Shaping a nanobody interface against a Chryseobacterium signal transducing protein

The target is a signal transducing protein from Chryseobacterium, or possibly one domain of it. Its sequence is: MITYLAVLKKDINFKKLEALLKSKNIKLASHYKTIGVVKLESSIPVSESEFQEYFISVEEEKDNLTI

Its binding site spans several strands and neighbouring loops, and faces a nanobody with this starting sequence: EVQLVESGGGVVQPGGSLRLSCAASGFTFRRYTMYWYRQAAGIERELIASINKHGETYYVDSVKGRFTISRDNSENTMYLQMNSLRAEDTGLYYCAKLNTNPYGQIEPPEEGLLVWGQGTLVTVSS

Computed backbone of the complex, before any changes:
């Protein structure tokens, strides 16, 4: 299980994002509305390109800075 | 220790320009998406712009066409060029990055999910 932090684009359709995450078996663990961040849990790596309509960036929590 | 230090804020008239800087240290700057947020009095910080590790940019509609974000990876510095400034642009401007190692805090507050600078004040007034 891999944990990700993702920064949301402004004015996105959050209900469509939730549906997309559910369809890919990605758990939406938390939504931090004030700063526009979500925490995601996934058993496989999350592709930034699959979510480019919604996410500015996706970073793995505990990312190894030396890779 | 991750540090972000903003500078370049000041007082300008409407229609004026300012260039903000964010000096970064304590992490591999070139590998991270960097963000600008701003905070007007009495409201929450809002995202206004970002630049990823490949130099790709994102702007919210209220600043698109007027503000330009850039980065210089050799100087570990991000910039925000602000043109055609308006009264509603007044506020504290913060640079930020995602805090990818929050386990140094048992339950970080929401703002602890990002690492912030101290902010630089921009005042647009006639």
């Amino acid at each position: 299980m891999i944990t990700y932090l993702a920064v949301l684009k402004k004015d996105i359709n959050f209900k469509k994002l939730e549906a997309l995450l559910k369809s890919k078996n990605i758990k939406l663990a938390s939504h931090y509305k004030t700063i526009g961040v979500v925490k995601l849990e996934s058993s496989i790596p999350v592709s930034e390109s699959e979510f480019q309509e919604y996410f500015i960036s996706v970073e793995e929590e505990k990312d190894n800075l030396t890779i | 220790e991750v540090q972000l230090v903003e500078s370049g804020g000041g007082v300008v008239q409407p229609g004026g320009s300012l260039r903000l800087s964010c000096a970064a240290s304590g992490f591999t700057f070139r590998r991270y998406t960097m963000y600008w947020y701003r905070q007007a009095a009495g409201i929450e910080r809002e995202l206004i712009a970002s630049i990823n590790k490949h130099g790709e940019t994102y702007y919210v509609d209220s600043v698109k066409g007027r503000f330009t974000i850039s980065r210089d990876n050799s100087e570990n510095t991000m910039y925000l060029q602000m043109n055609s400034l308006r009264a509603e642009d007044t506020g504290l401007y913060y640079c930020a990055k995602l805090n990818t190692n929050p386990y140094g805090q048992i339950e970080p507050p929401e703002e602890g999910l990002l690492v912030w600078g101290q902010g630089t004040l921009v005042t647009v007034s006639s």

The target's strands supply the hydrophobic residues L5, V7, V37 and I56, along with Y32, K39, S57, E59 and E60. Its loops add K9, K10, T34, I35, E61, K62 and D63. Both chains are numbered sequentially, without an antibody numbering scheme. All structures and outcomes here are computational predictions, not laboratory measurements. Each candidate is made from the best design so far and compared with it.

The first candidate carries the binder substitutions Y58W and N99Y, and the modelled interaction gets weaker. Y58, in CDR2, originally lies against target K9 and I56 and hydrogen bonds to the K10 backbone, while N99 in CDR3 only grazes target L5. The variant cannot be placed reliably, so its new contacts are unknown.

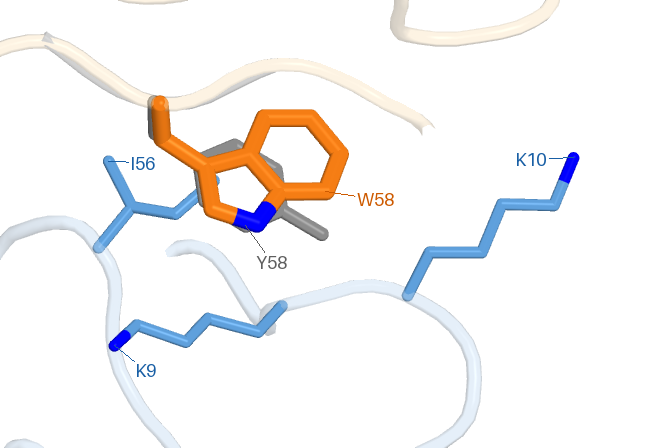
Y58W is overlaid on the earlier pose near target K9, K10 and I56, with the old side chain gray, the new one orange and target residues blue. The close-ups each come from a single predicted structure, whose polar contacts are dashed; the discussion ignores those that don't recur across predictions.

Pairing L113F with L114Q in CDR3 makes the modelled interaction much weaker. Both leucines rest on target I35, and L113 also meets target Y32. No dependable pose emerges. A polar glutamine may suit this hydrophobic spot poorly, but the two effects cannot be separated.

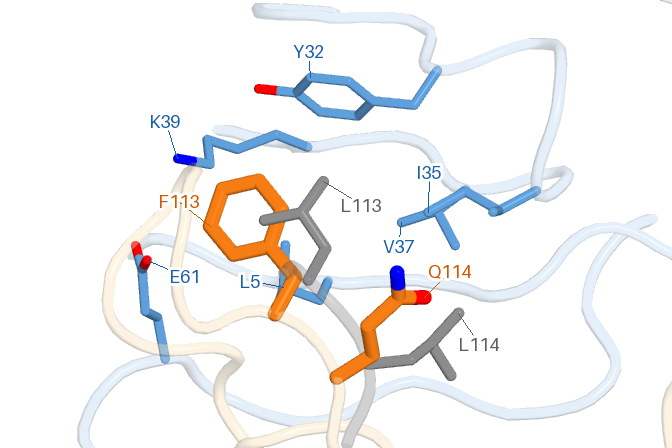
L113F and L114Q are overlaid on the earlier pose near target Y32, I35 and V37.

With R31L in CDR1, the modelled interaction is essentially unchanged. Neither side chain keeps a consistent contact with the target, which probably explains why removing the charge matters so little. The starting design stays in place.

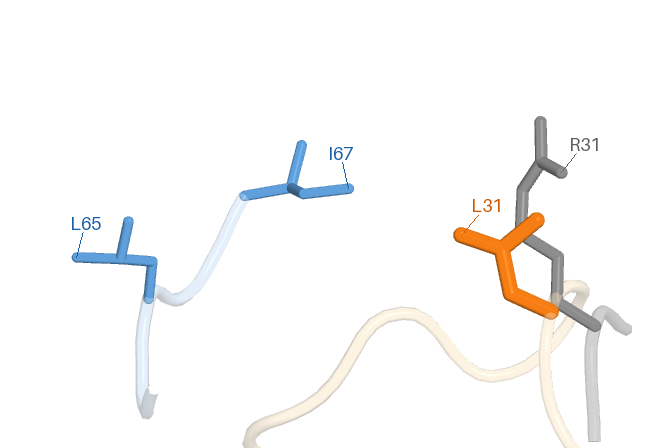
R31L is shown with target L65 and I67.

The next candidate combines P102R and I106P in CDR3, and the modelled interaction becomes much stronger. Where P102 simply rested against target E61, arginine forms a salt bridge with it, despite lying near the positive target K39. Binder E107 also gains a salt bridge to that lysine, while coming close to the negative E61. Position 106 makes no lasting contact in either form, so any contribution from its proline may come through loop shape. Both substitutions are carried forward in the best design so far.

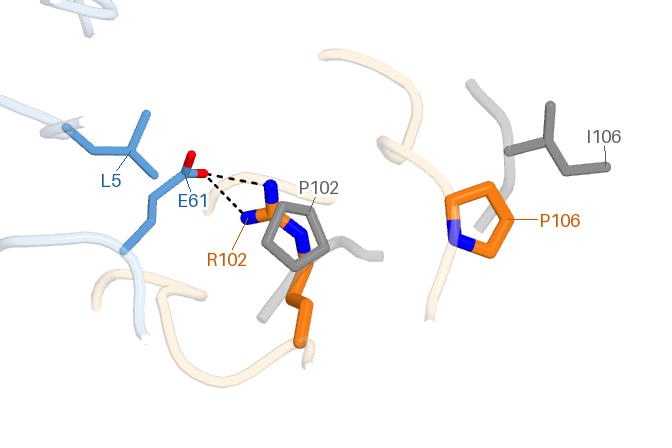
P102R and I106P are shown with target L5 and E61.

Y32H in CDR1 and Y103T in CDR3 together weaken the modelled interaction. Binder position 32 trades packing against target E59 for a hydrogen bond, and position 103 still touches target D63. The smaller side chains may bury less surface, though the contacts give no clear cause.

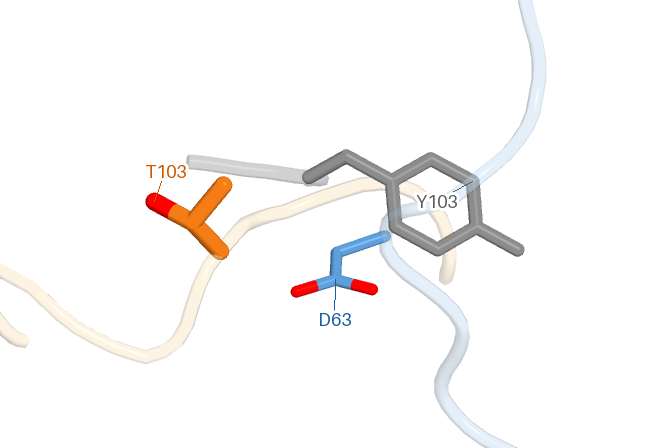
Y103T is shown beside target D63, with the old binder overlaid on the new pose.

When S50M in CDR2 accompanies L98K in CDR3, the modelled interaction is far weaker. S50 only brushes target I56, but L98 sits against target L5, V7 and E59. The variant's placement is uncertain. Burying a charge beside leucine and valine is plausibly costly even with a glutamate nearby, and methionine may add crowding.

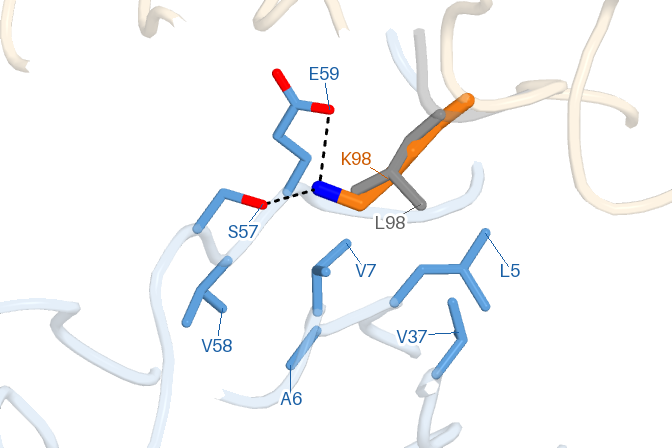
L98K is shown among target L5, V7, V37 and E59.

Y58T with L113E also leaves the modelled interaction much weaker. T58 loses the tyrosine's contacts with target K9 and K10 and scarcely reaches I56. E113 gains a hydrogen bond to target Y32 and a salt bridge to K39, but leaves I35 and approaches the like-charged E61. Binder E110 loses its bond to the target I35 backbone too. The new polar contacts apparently cannot repay these losses.

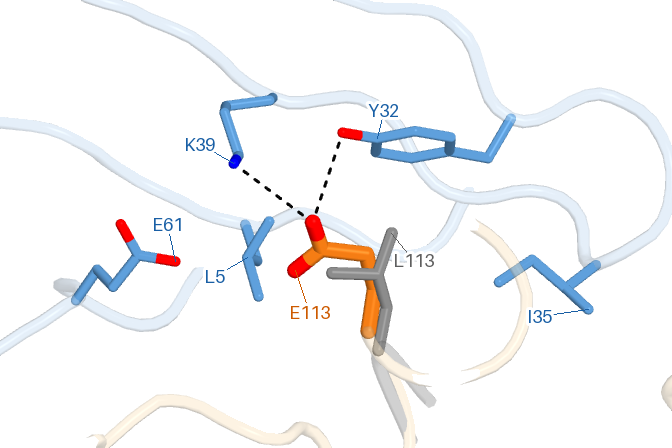
L113E is shown with target L5, Y32, I35, K39 and E61.

A candidate bearing Y32M and E110R has a weaker modelled interaction. Binder M32 keeps the packing against target E59. E110, in CDR3, had fitted against target Y32, T34 and I35, hydrogen bonding to T34 and to the backbone of both T34 and I35. Arginine retains only the Y32 contact, suggesting that this loop prefers a hydrogen bond acceptor.

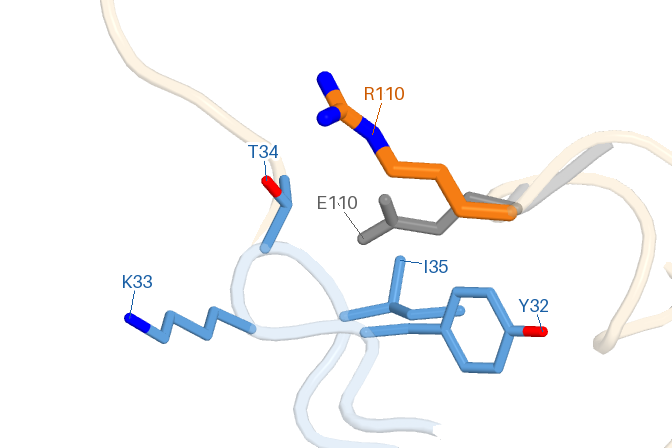
E110R is shown beside target Y32, K33, T34 and I35.

On its own, T100F in CDR3 weakens the modelled interaction greatly. Threonine nestles against target L5, E59, E60 and E61, hydrogen bonds to E59 and pairs backbone to backbone with K62. Phenylalanine still touches the glutamates but loses L5 and the hydrogen bonds. Its bulk probably holds the two backbones apart, and a salt bridge gained between binder E46 and target K10 does not compensate.

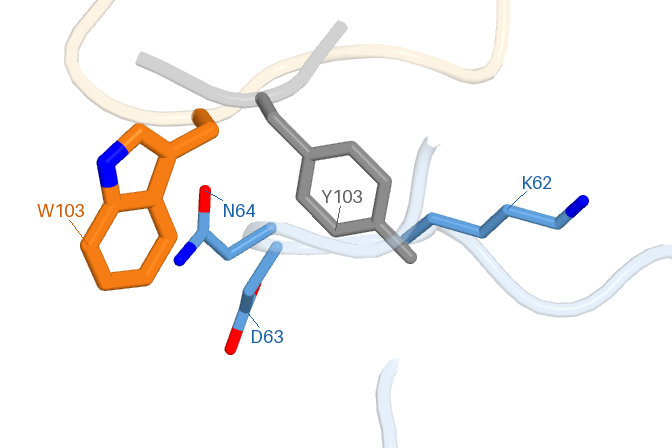
Y103W is shown with target K62, D63 and N64.

Y35W and Y103W, the pair that includes that tryptophan, make the modelled interaction much weaker. Binder Y35, in CDR1, covers target V7 and hydrogen bonds to S57, while Y103 leans on target D63. No reliable pose is available for the variant. Tryptophan is larger and lacks the hydroxyl, which may matter at position 35, but neither substitution is isolated.

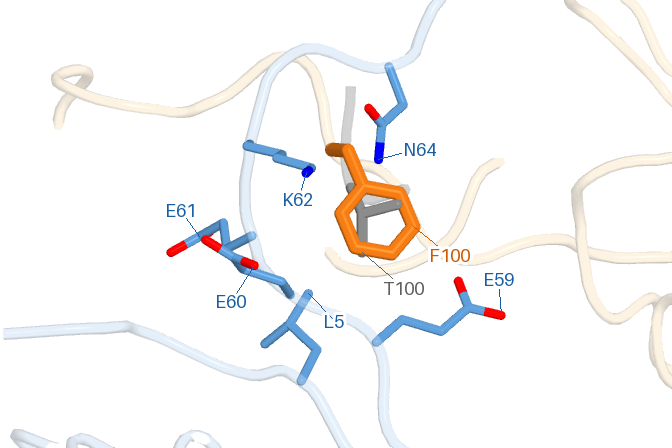
T100F is shown with target L5, E59, E60, E61 and K62.

The single substitution E110L gives a weaker modelled interaction. Like arginine, leucine keeps target Y32 but gives up the packing and hydrogen bonds at T34 and I35. This supports the inference that the carboxylate helps to hold that loop.

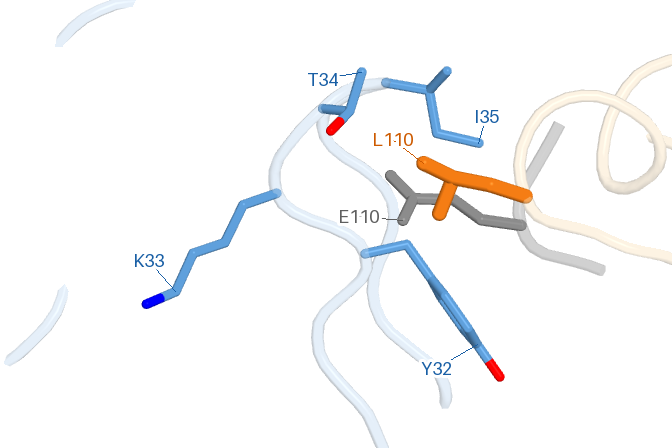
E110L is shown beside target Y32, K33, T34 and I35.

With T33S in CDR1 and L98Y, the modelled interaction weakens sharply. Binder T33 had rested on target S57, and L98 on target L5, V7 and E59. The new arrangement is too uncertain to read. Tyrosine may be too large for the leucine's place, although losing threonine's methyl group could also contribute.

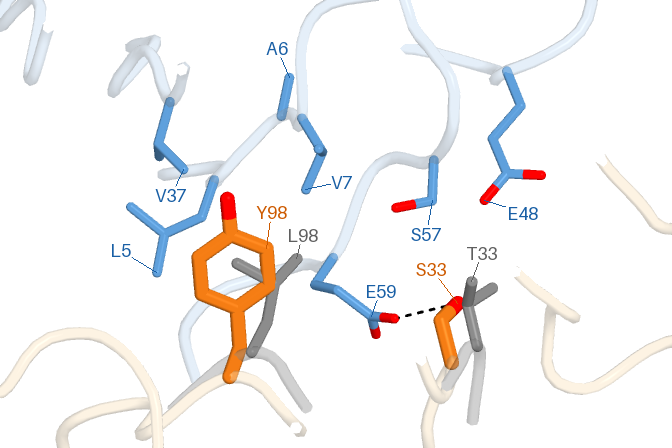
L98Y and T33S are shown with target L5, V7, S57 and E59.

Combining S50G and R102E makes the modelled interaction far weaker. Glycine gives up a marginal contact with target I56. E102 loses the salt bridge to target E61, and binder T100 no longer packs against target E60 or E61. Repulsion from this acidic stretch is a likely contributor.

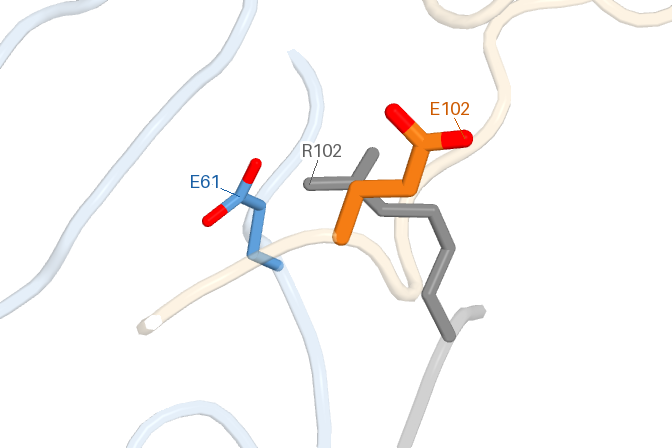
R102E is shown near target E61, with the old binder overlaid on the new pose.

T33H and Y58E yield a much weaker modelled interaction. H33 keeps target S57, adds E59 and hydrogen bonds to E48. E58 retains target I56 but loses K9 and K10, forming no salt bridge with either lysine. As with Y58T, losing the aromatic ring and its hydroxyl may outweigh gains elsewhere.

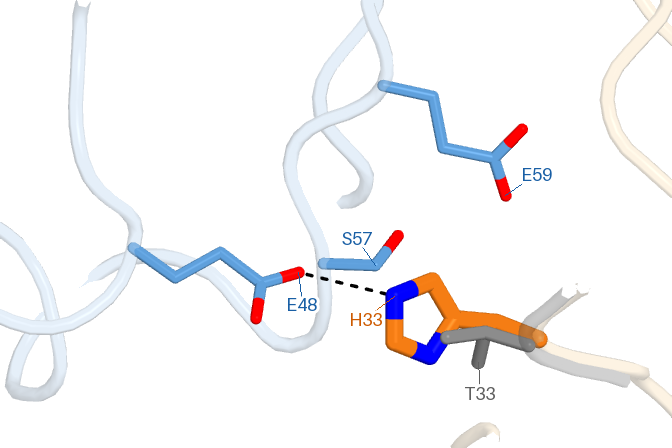
T33H is shown with target E48, S57 and E59.

Y103P alone makes the modelled interaction stronger. Tyrosine had packed against target D63, whereas proline only skims K62, D63 and N64, so the contacts do not explain the gain. Proline may restrict CDR3 to a suitable shape. This candidate becomes the best design so far.

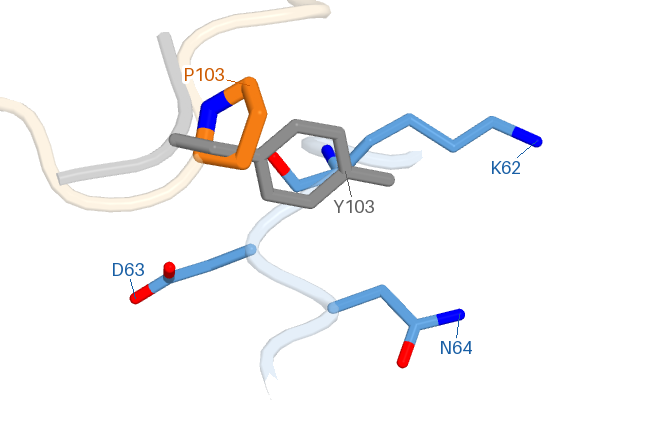
Y103P is shown with target K62, D63 and N64.

With L113Y and L114F, the modelled interaction gets stronger. Y113 keeps target L5 and Y32, exchanges I35 for K39, and hydrogen bonds to Y32 and K39. F114 holds target I35 and extends to V7 and V37. The pair seems to match a hydroxyl to the polar rim and a nonpolar ring to the hydrophobic patch, and both substitutions are kept.

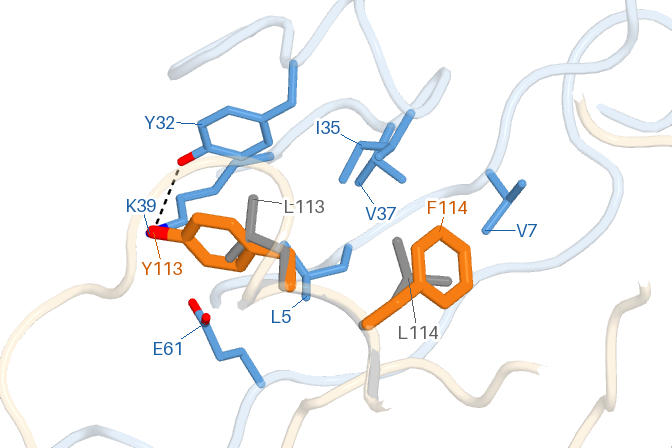
L113Y and L114F are shown with target L5, V7, Y32, I35, V37 and K39.

Introducing S50P leaves the modelled interaction much weaker. Proline sits more fully against target I56, and binder E107 gains a hydrogen bond to target Y32. However, binder Y58 loses its bond to the target K10 backbone, and binder T100 loses its contact with target L5 and its bond to E59. Proline may distort the backbone here and so shift the wider interface.

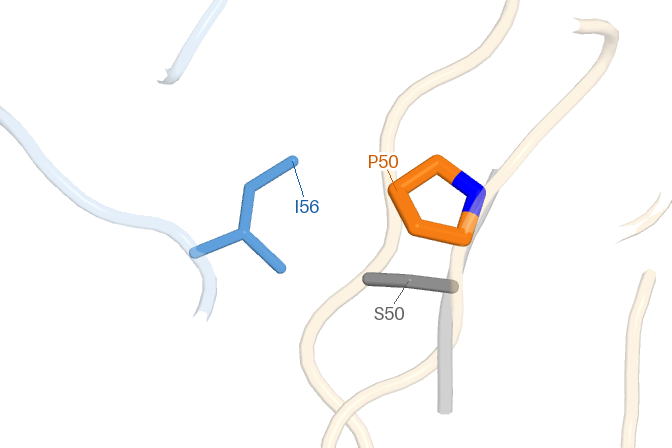
S50P is shown beside target I56.

The best design overall carries P102R, Y103P, I106P, L113Y and L114F. Its interface is confidently predicted, and its modelled interaction is much stronger than that of the starting design. Its sequence is: EVQLVESGGGVVQPGGSLRLSCAASGFTFRRYTMYWYRQAAGIERELIASINKHGETYYVDSVKGRFTISRDNSENTMYLQMNSLRAEDTGLYYCAKLNTNRPGQPEPPEEGYFVWGQGTLVTVSS

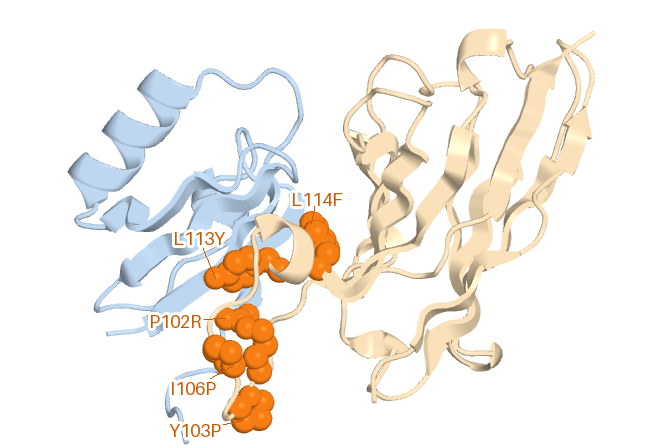
The final complex is shown with the target pale blue, the binder pale orange and the side chains that differ from the start as orange spheres.

The predictions favor a binder that covers target L5, V7, I35 and V37 with hydrophobic side chains: leucine at 98 and the aromatic pair Y113 and F114, supported by framework W116. Around this patch they favor well placed hydrogen bonds, from binder Y35 to target S57, Y58 to the target K10 backbone, a compact T100 to target E59 and K62, and E110 to target T34. Charges pair binder R102 with target E61 and binder E107 with target K39. Proline suits position 103 and is accepted at 106 alongside R102.

The clearest things to avoid, each tested alone, are a bulky ring at binder position 100, proline at 50 and leucine in place of the carboxylate at 110. With less certainty, the paired substitutions argue against lysine or tyrosine at 98, a polar residue at 114, an acid at 102 or 113, and replacing the tyrosines at 35 and 58.